# Arginine and Its Neighbors: Designing Against a Patch Repair Protein

An arginine projects from one of the target's helices, carrying a positive charge about a turn away from a greasy isoleucine. The target is a DNA mismatch endonuclease, or patch repair protein, from Actinomycetes, and the binder is a 79-residue miniprotein. Every structure and outcome here is computed, and none is measured.

Target: MSTDQPVPRDEGVSRRMRSQREFDTGIEVTLRKLLWNRGLRYRVHAQVIPGTRRKVDLVFPRAKVAVFVDGCFWHGCPRHYTAPANNNSWWLKKVTVNRARDIDSFKRLRAANWRVIRVWEHQDLVLAADRIEVLVRAGGKLDM

Starting binder: MAHVYVFRIKEKDDIFYVPVLAMENGKIKPVSSKEAKKLVEEVAEYLKKEYGAVFVGSYEVEAESPYDAFEKVLELLEQ

Folding the sequences together gives this model.
């Protein structure tokens, strides 16, 4: 049993974690529908990050485009990242690990000549789909 | 200058580095702040206990954002 957990059984944080995960799934489903309707054929939850067992939300293997669909709360979105007002160090510690894993994943993918796009929950999904389509069809620039 | 503390985590079969630095409102906060240093030490203790993290080193890099600092430090580790 870890004695360093900053809050015992933080039920509020646990519920927020579950809710955020469900919200990210909803955004992912919406984005997938937009891409599918454009004739783009992706694979979901694919293990393509070299040297790891991590999975990428959406991939286009032939175009080598990897798409991460991330919630702003747990992945530290630059625009909406805010530590809880009560300076909750447990939440900050968790975000730090998620951010580090993301950076490592992106670096591994880019070293293997993948283009990486992160779609945040706050972004306009139609615009995100536009950017993904450009990259998949014509090899446009990676917006990161 | 950003002062970045780096840990290595082994998560099942995956190994990756976790850079830690003091931040405020998404921006880099100077390490000279005693309060910021204490927060970094709390994160380090958490990583050690929760993930079995191993301290790798501390680095100084010029950076405009936390992500920029993390990428530069990870490149240094590969050299």
């Amino acid at each position: 049993m870890s004695t360093d957990q900053p809050v015992p059984r933080d039920e509020g944080v646990s519920r927020r974690m579950r809710s955020q995960r469900e919200f990210d799934t909803g955004i992912e489903v919406t984005l997938r529908k937009l891409l599918w309707n454009r004739g783009l054929r992706y694979r979901v939850h694919a293990q393509v990050i070299p040297g790891t067992r991590r999975k990428v939300d959406l991939v286009f293997p032939r175009a080598k485009v990897a798409v991460f669909v991330d919630g702003c709360f747990w992945h530290g979105c630059p625009r909406h990242y805010t530590a809880p007002a009560n300076n909750n160090s447990w939440w900050l510690k968790k975000v730090t690990v998620n951010r580090a894993r993301d950076i490592d994943s992106f670096k591994r993918l880019r070293a293997a000549n993948w283009r990486v796009i992160r779609v945040w929950e706050h972004q306009d999904l139609v615009l995100a789909a536009d950017r993904i389509e450009v990259l998949v069809r014509a090899g446009g620039k990676l917006d990161m | 200058m950003a002062h970045v503390y780096v840990f290595r985590i082994k998560e099942k079969d995956d190994i990756f580095y976790v850079p830690v630095l003091a931040m405020e409102n998404g921006k880099i906060k100077p390490v000279s702040s005693k309060e910021a240093k204490k927060l970094v030490e709390e994160v380090a203790e958490y990583l050690k206990k929760e993930y079995g993290a191993v301290f790798v080193g501390s680095y100084e890099v010029e950076a405009e954002s936390p992500y920029d600092a993390f990428e530069k430090v990870l490149e240094l580790l590969e050299q």

Each step makes one substitution in the binder and compares it with the reference, the best design so far.

## The second helix and a loop

Step 1. Aspartate in place of Glu71, which forms a salt bridge from the binder's second helix to target Arg110: good idea or bad?

Prediction: Neither, really. Binding holds steady. The shorter acid gives up the bridge and only grazes target Ile103, while binder Val18 and Tyr67 pick up contacts. The bridge looks dispensable, and the reference stays.

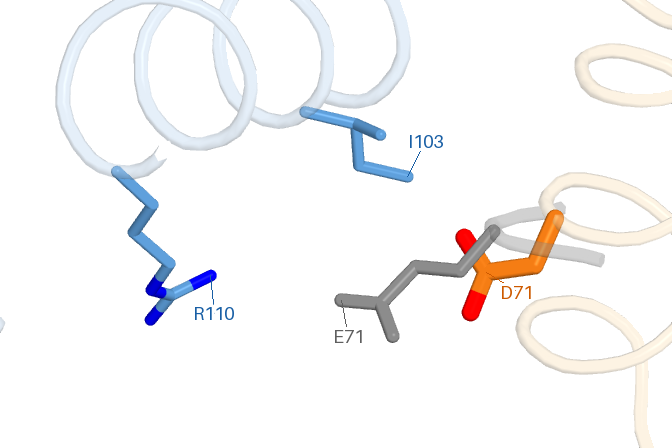
Aspartate in place of Glu71 near Ile103 and Arg110, with the old side chain gray, the new one orange and target residues blue. Here and below, any dashes link polar atoms that lie close in one sampled model; the text goes by what most predictions agree on, which may be fewer bonds.

Step 2. Loop residue Met23 brushes target Arg99. What does lysine in its place do to engagement?

Prediction: Probably no change. Lysine brings a positive charge close to the arginine, but perhaps it is flexible enough to ease the repulsion. Methionine stays.

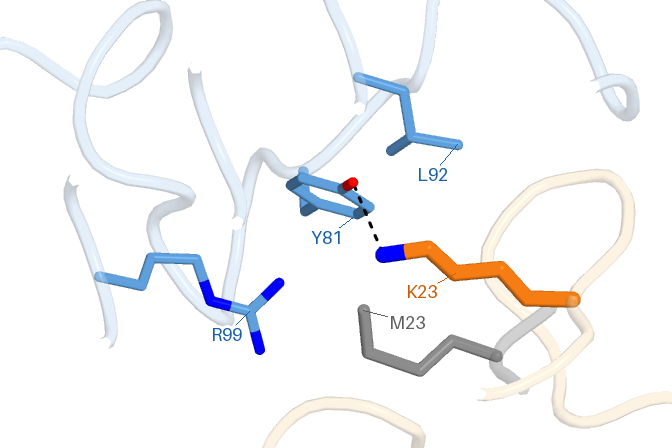
Lysine in place of Met23, with target Tyr81, Leu92 and Arg99.

Step 3. On the second helix, Leu74 lightly touches target Ile103 and Lys107. Does alanine in its place make a better, worse or equivalent binder?

Prediction: A worse binder, with no reliable bound arrangement. Leucine's bulk may support the interface or the fold more than its light contacts suggest.

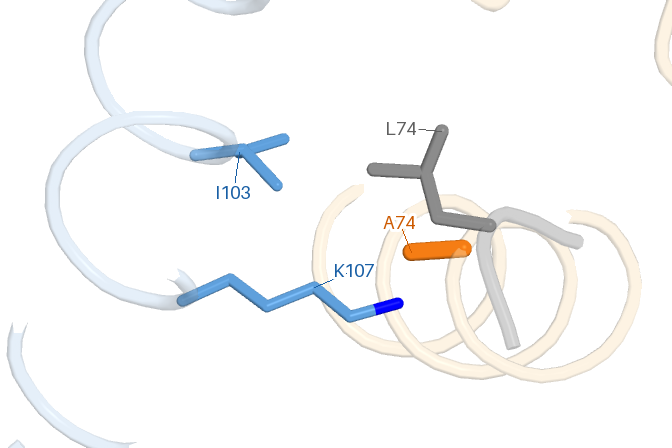
Alanine in place of Leu74, overlaid on the earlier pose, with target Ile103 and Lys107.

Step 4. True or false: glutamine in place of Glu71, the partner of target Arg110, costs some binding?

Prediction: True, binding is lost, and the pose becomes uncertain. Since aspartate is tolerated without the bridge, what counts may be negative charge near this arginine- and lysine-rich surface.

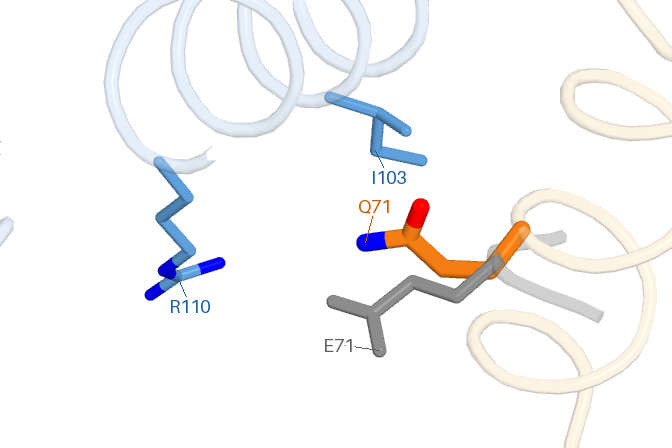
Glutamine in place of Glu71, with target Ile103 and Arg110.

## Where the binder meets the target's helix

Step 5. Phe16, on the second strand, rests against target Val97, Ala100, Arg101 and Asp104. Is histidine in its place a help, a hindrance or neither?

Prediction: A major hindrance. No convincing complex emerges. The smaller, more polar ring probably makes a poor cover for valine, alanine and the carbon stems of the charged residues.

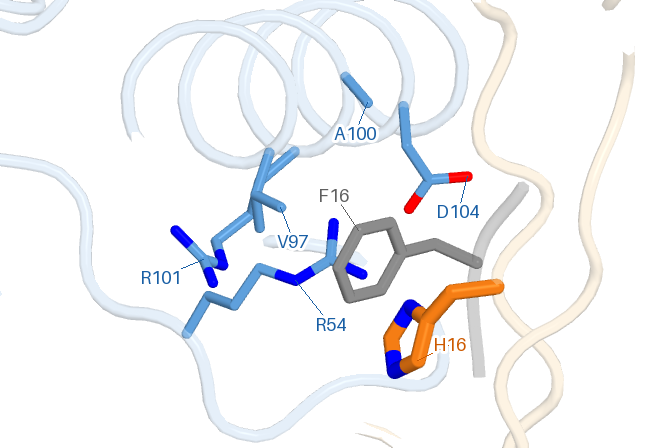
Histidine in place of Phe16, overlaid on the earlier pose, with target Arg54, Val97, Ala100, Arg101 and Asp104.

Step 6. How about glutamate in place of Phe16, against that same patch: good idea or bad?

Prediction: Bad idea; binding drops sharply, again without a dependable pose. Target Arg101 might seem an inviting partner, but Asp104 is close too. Both substitutions suggest that this spot needs a large nonpolar surface.

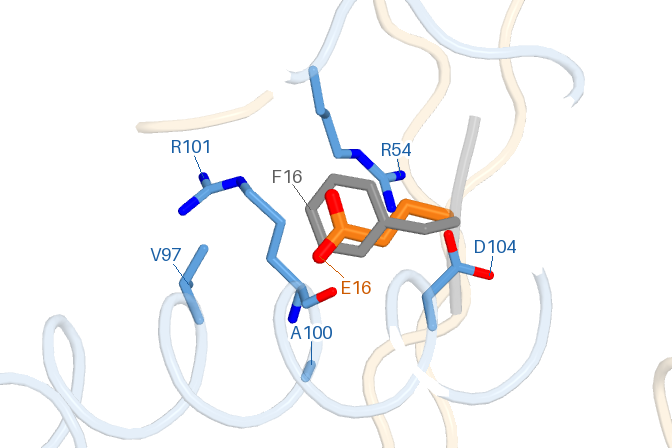
Glutamate in place of Phe16, overlaid on the earlier pose, with target Arg54, Val97, Ala100, Arg101 and Asp104.

Step 7. What follows from phenylalanine in place of Leu74, which skims target Ile103 and Lys107?

Prediction: Probably weaker engagement. The placement is too uncertain for contacts to explain why, though the ring may fit poorly in this version of the interface. The starting design remains the reference.

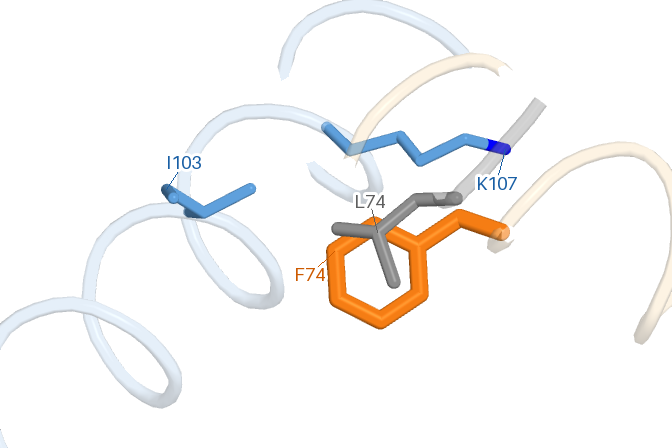
Phenylalanine in place of Leu74, with target Ile103 and Lys107.

Step 8. Phe70, on the second helix, lies against target Arg99 and Ile103. With aspartate in its place, is the binder better, worse or equivalent?

Prediction: Much better, and this becomes the reference. Asp70 forms a salt bridge with Arg99, plausibly supplying a polar partner that phenylalanine cannot offer.

The wider interface shifts too. Binder Val18 meets target Thr96, binder Met23 meets target Leu92, and binder Glu42 hydrogen-bonds to target Ser89. Meanwhile, binder Phe16 leaves target Val97, and binder Asp14 loses its hydrogen bond to the backbone of target Arg53.

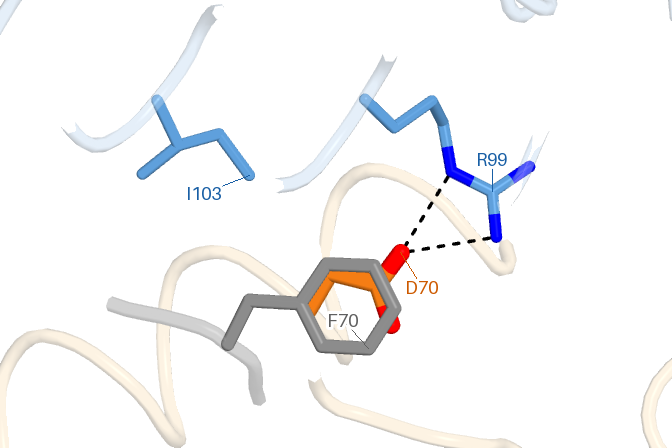
Aspartate in place of Phe70, with target Arg99 and Ile103.

## Around the first strand

Step 9. True or false: glutamine in place of Asp13, a loop residue now only grazing target Arg53, costs some binding?

Prediction: False; binding is retained. Glutamine makes no lasting contact, so this position probably contributes little in the current pose. The reference keeps aspartate.

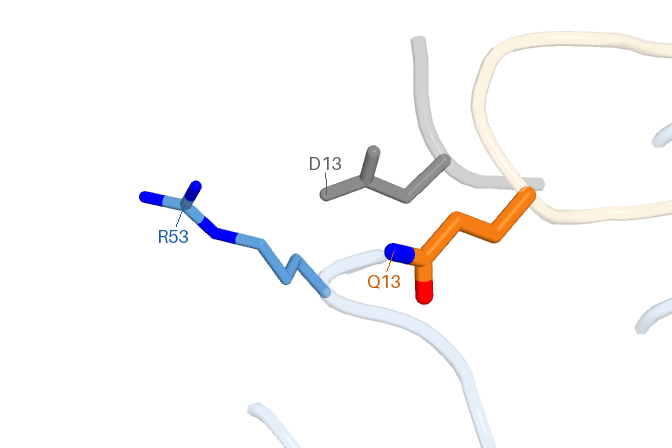
Glutamine in place of Asp13, with target Arg53.

Step 10. Ile9, on the first strand, makes only slight contact with target Val97. What is the verdict on threonine in its place: help, hindrance or neither?

Prediction: A major hindrance, leaving no trustworthy pose. So faint a contact hardly explains the loss. Isoleucine may help hold the binder's own nonpolar packing together, a job less suited to a smaller, polar residue.

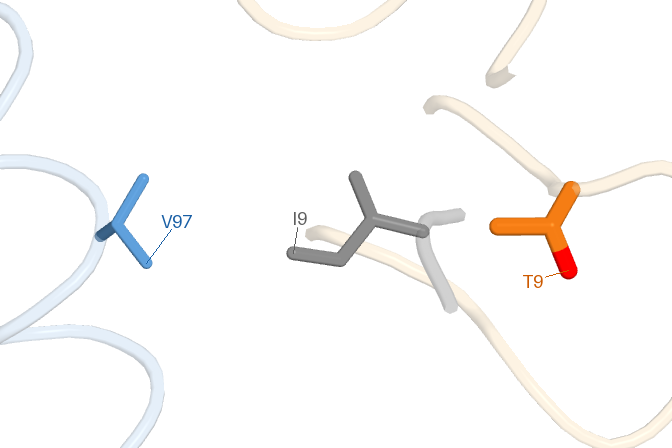
Threonine in place of Ile9, overlaid on the earlier pose, with target Val97.

## The surroundings of Arg99

Step 11. Met23 now nestles against target Tyr81 and Leu92. Is glutamate in its place a good idea or a bad one?

Prediction: Good idea, affinity rises, and Glu23 joins the reference. It keeps the Leu92 contact, hydrogen-bonds to Tyr81 and forms a salt bridge with target Arg99. Glutamate seems to suit this mixed surface, offering a carbon stem for packing and a charged tip for both polar partners.

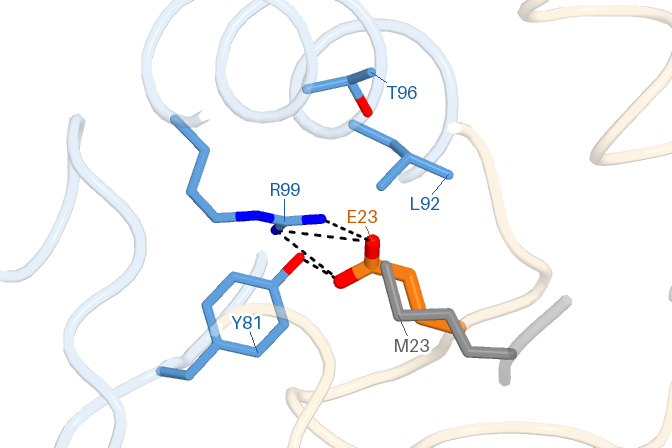
Glutamate in place of Met23, with target Tyr81, Leu92, Thr96 and Arg99.

Step 12. What happens to engagement with tyrosine in place of Asp70, which holds a salt bridge to target Arg99?

Prediction: Probably no change. Tyrosine hydrogen-bonds to target Thr96 and Arg99, and lies against both as well as Ala100 and Ile103. A ring can evidently fit here. What aspartate and tyrosine share, and phenylalanine lacks, is a polar group for Arg99, although Glu23 may also cushion the loss of charge. Asp70 stays.

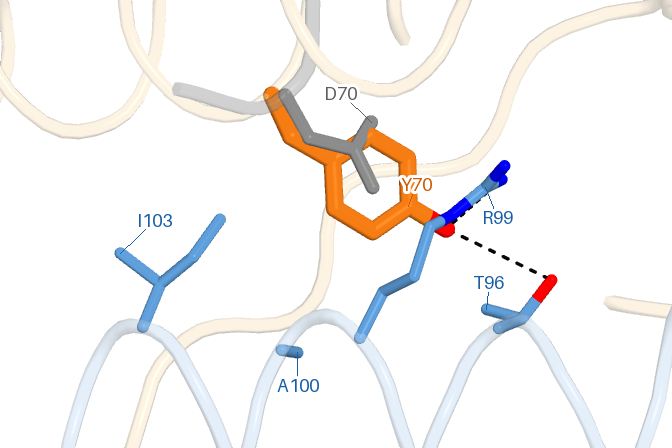
Tyrosine in place of Asp70, with target Thr96, Arg99, Ala100 and Ile103.

Step 13. Loop residue Gly26 just reaches target Tyr81. Does valine in its place give a better, worse or equivalent binder?

Prediction: A worse binder. Valine finds no steady partner, and binder Glu23 loses both its packing against target Leu92 and its bridge to Arg99. The loop may need glycine's backbone freedom to position the glutamate.

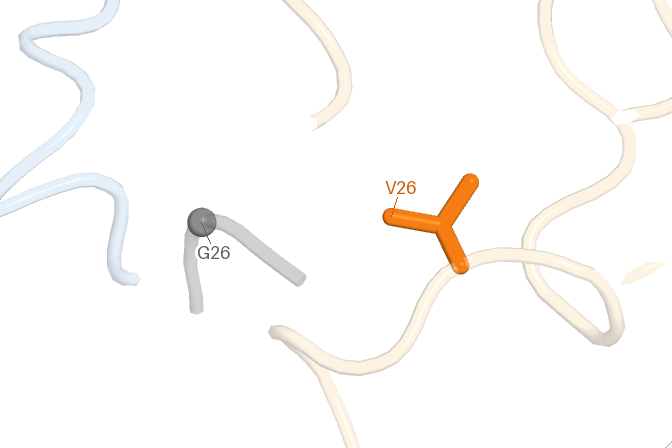
Valine in place of Gly26, with the old binder overlaid on the new pose and no target residue close enough to draw.

Step 14. Leu74 now sits against target Ile103. True or false: phenylalanine in its place costs this reference some binding?

Prediction: False; it gains binding, and Phe74 is carried forward. The ring spreads across target Ala100, Ile103, Asp104 and Lys107. The same substitution hurts in step 7, before Asp70 and Glu23 arrive. Those changes may make room for the ring or steady the pose, though neither is tested alone with it.

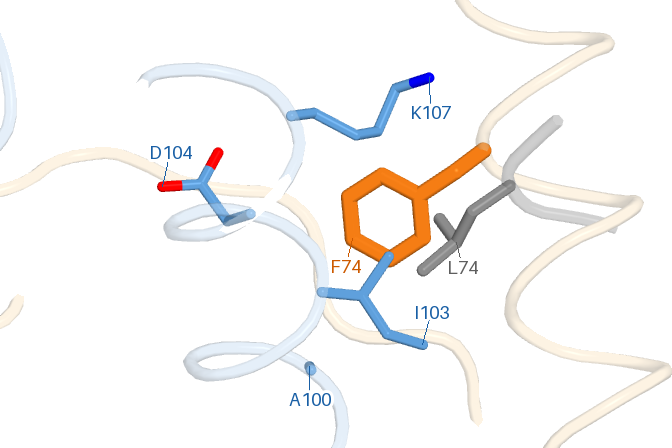
Phenylalanine in place of Leu74, with target Ala100, Ile103, Asp104 and Lys107.

Step 15. Glu23 engages target Tyr81, Leu92 and Arg99. Is methionine back in its place a help, a hindrance or neither?

Prediction: A hindrance. Methionine only skims Tyr81 and Leu92. Binder Tyr67 gains a contact with target Pro78, but binder Val43, Asp70 and Glu71 all lose some packing. Glutamate's polar bonds appear to matter even with Phe74 present.

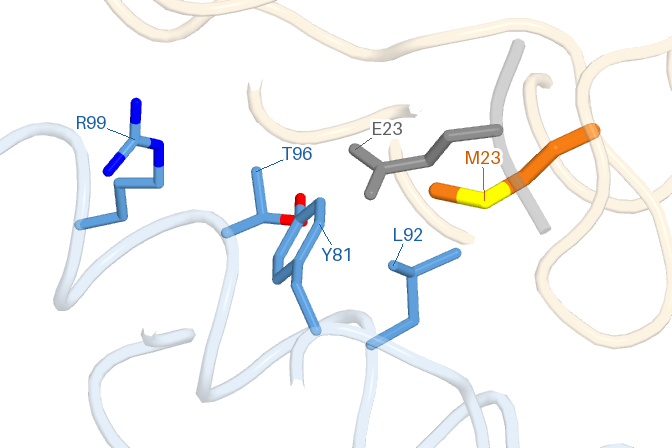
Methionine in place of Glu23, with target Tyr81, Leu92, Thr96 and Arg99.

Step 16. Alanine in place of Gly26, at the fringe of target Tyr81: good idea or bad?

Prediction: Bad idea; binding drops steeply. Alanine makes no stable contact, and although binder Pro66 reaches Tyr81, binder Glu23 loses its hold on target Tyr81, Leu92 and Arg99. With even a methyl group this disruptive, loop shape is a likelier cause than bulk.

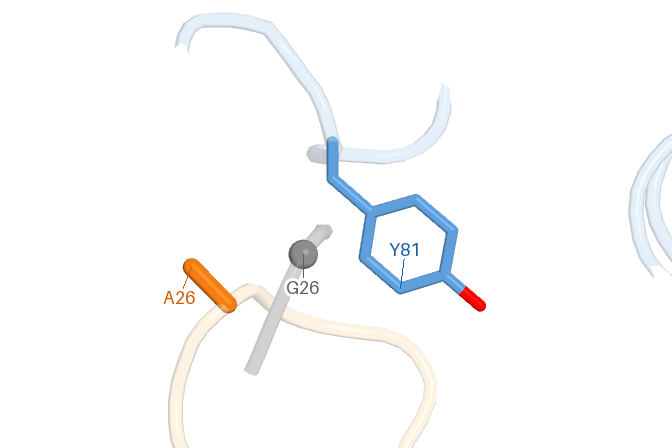
Alanine in place of Gly26, with target Tyr81.

## The rim of the interface

Step 17. Glu42, on the first helix, hydrogen-bonds to target Ser89. How does aspartate in its place affect engagement?

Prediction: Probably no change. The shorter acid loses that bond and merely brushes target Lys93, while binder Leu39 and Val43 shed contacts with target Ser89 and Lys93, respectively. This edge seems forgiving, and Glu42 stays.

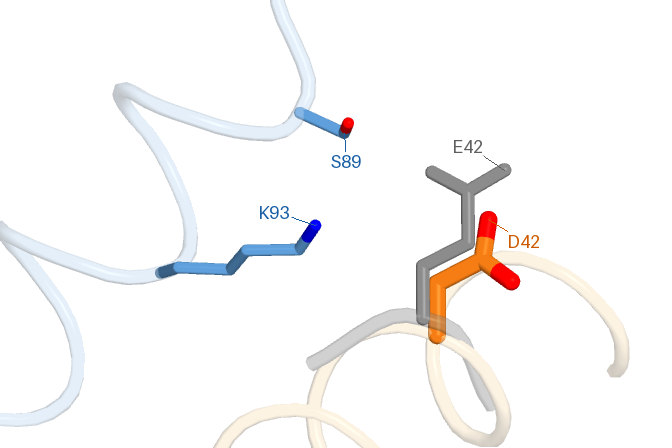
Aspartate in place of Glu42, with target Ser89 and Lys93.

Step 18. Loop residue Asn25 lightly touches target Tyr81 and Ala83. Is the binder better, worse or equivalent with methionine in its place?

Prediction: Equivalent. Methionine touches the same pair just as lightly, so its nonpolar surface probably goes unused. Binder Asp14 loses its packing against target Arg54 at no evident cost. The reference is unchanged.

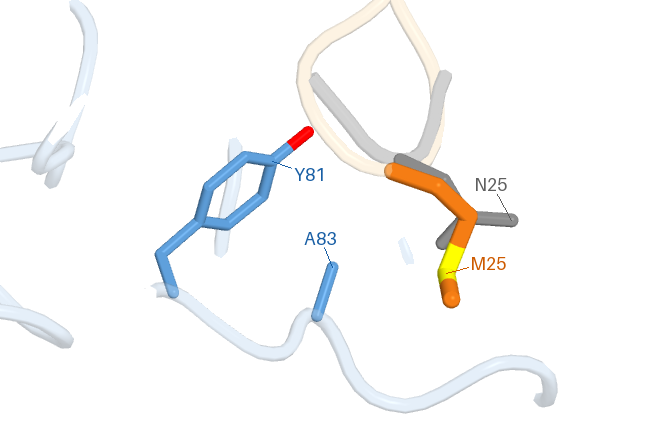
Methionine in place of Asn25, with target Tyr81 and Ala83.

## What this target wants

The best design is the reference from step 14, carrying Glu23, Asp70 and Phe74. It is predicted to bind far better than the start, with a confidently modelled interface.

Final binder: MAHVYVFRIKEKDDIFYVPVLAEENGKIKPVSSKEAKKLVEEVAEYLKKEYGAVFVGSYEVEAESPYDADEKVFELLEQ

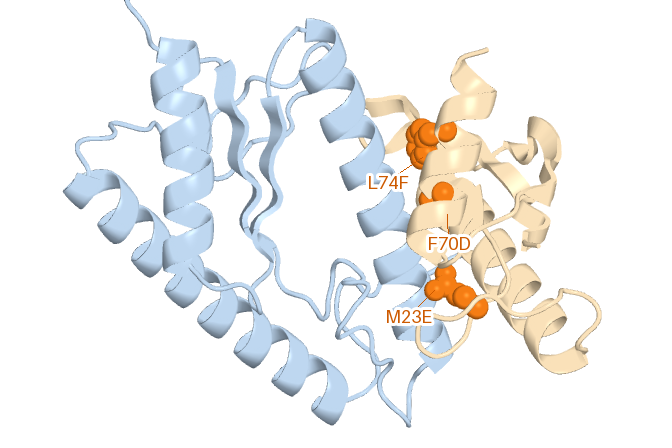
The final complex, with the target pale blue, the binder pale orange and side chains that differ from the start as orange spheres.

The predictions favor polar partners for target Arg99: glutamate at binder position 23, which also reaches target Tyr81 and Leu92, and aspartate at 70, where tyrosine does about as well once Glu23 is present. They favor nonpolar rings along the target's helix, with binder Phe16 over Ala100, Arg101 and Asp104, and binder Phe74 over Ala100, Ile103, Asp104 and Lys107. Phe74 helps only in the design that already has both new acids.

Binder Ile9 and Gly26 look worth keeping despite their faint contacts, probably as structural supports. Positions 13, 25 and 42 tolerate the substitutions tried. The predictions argue against polar residues at 9 or 16, a side chain at 26, alanine at 74, and neutral replacements for the acids at 23 and, at least in the starting design, 71.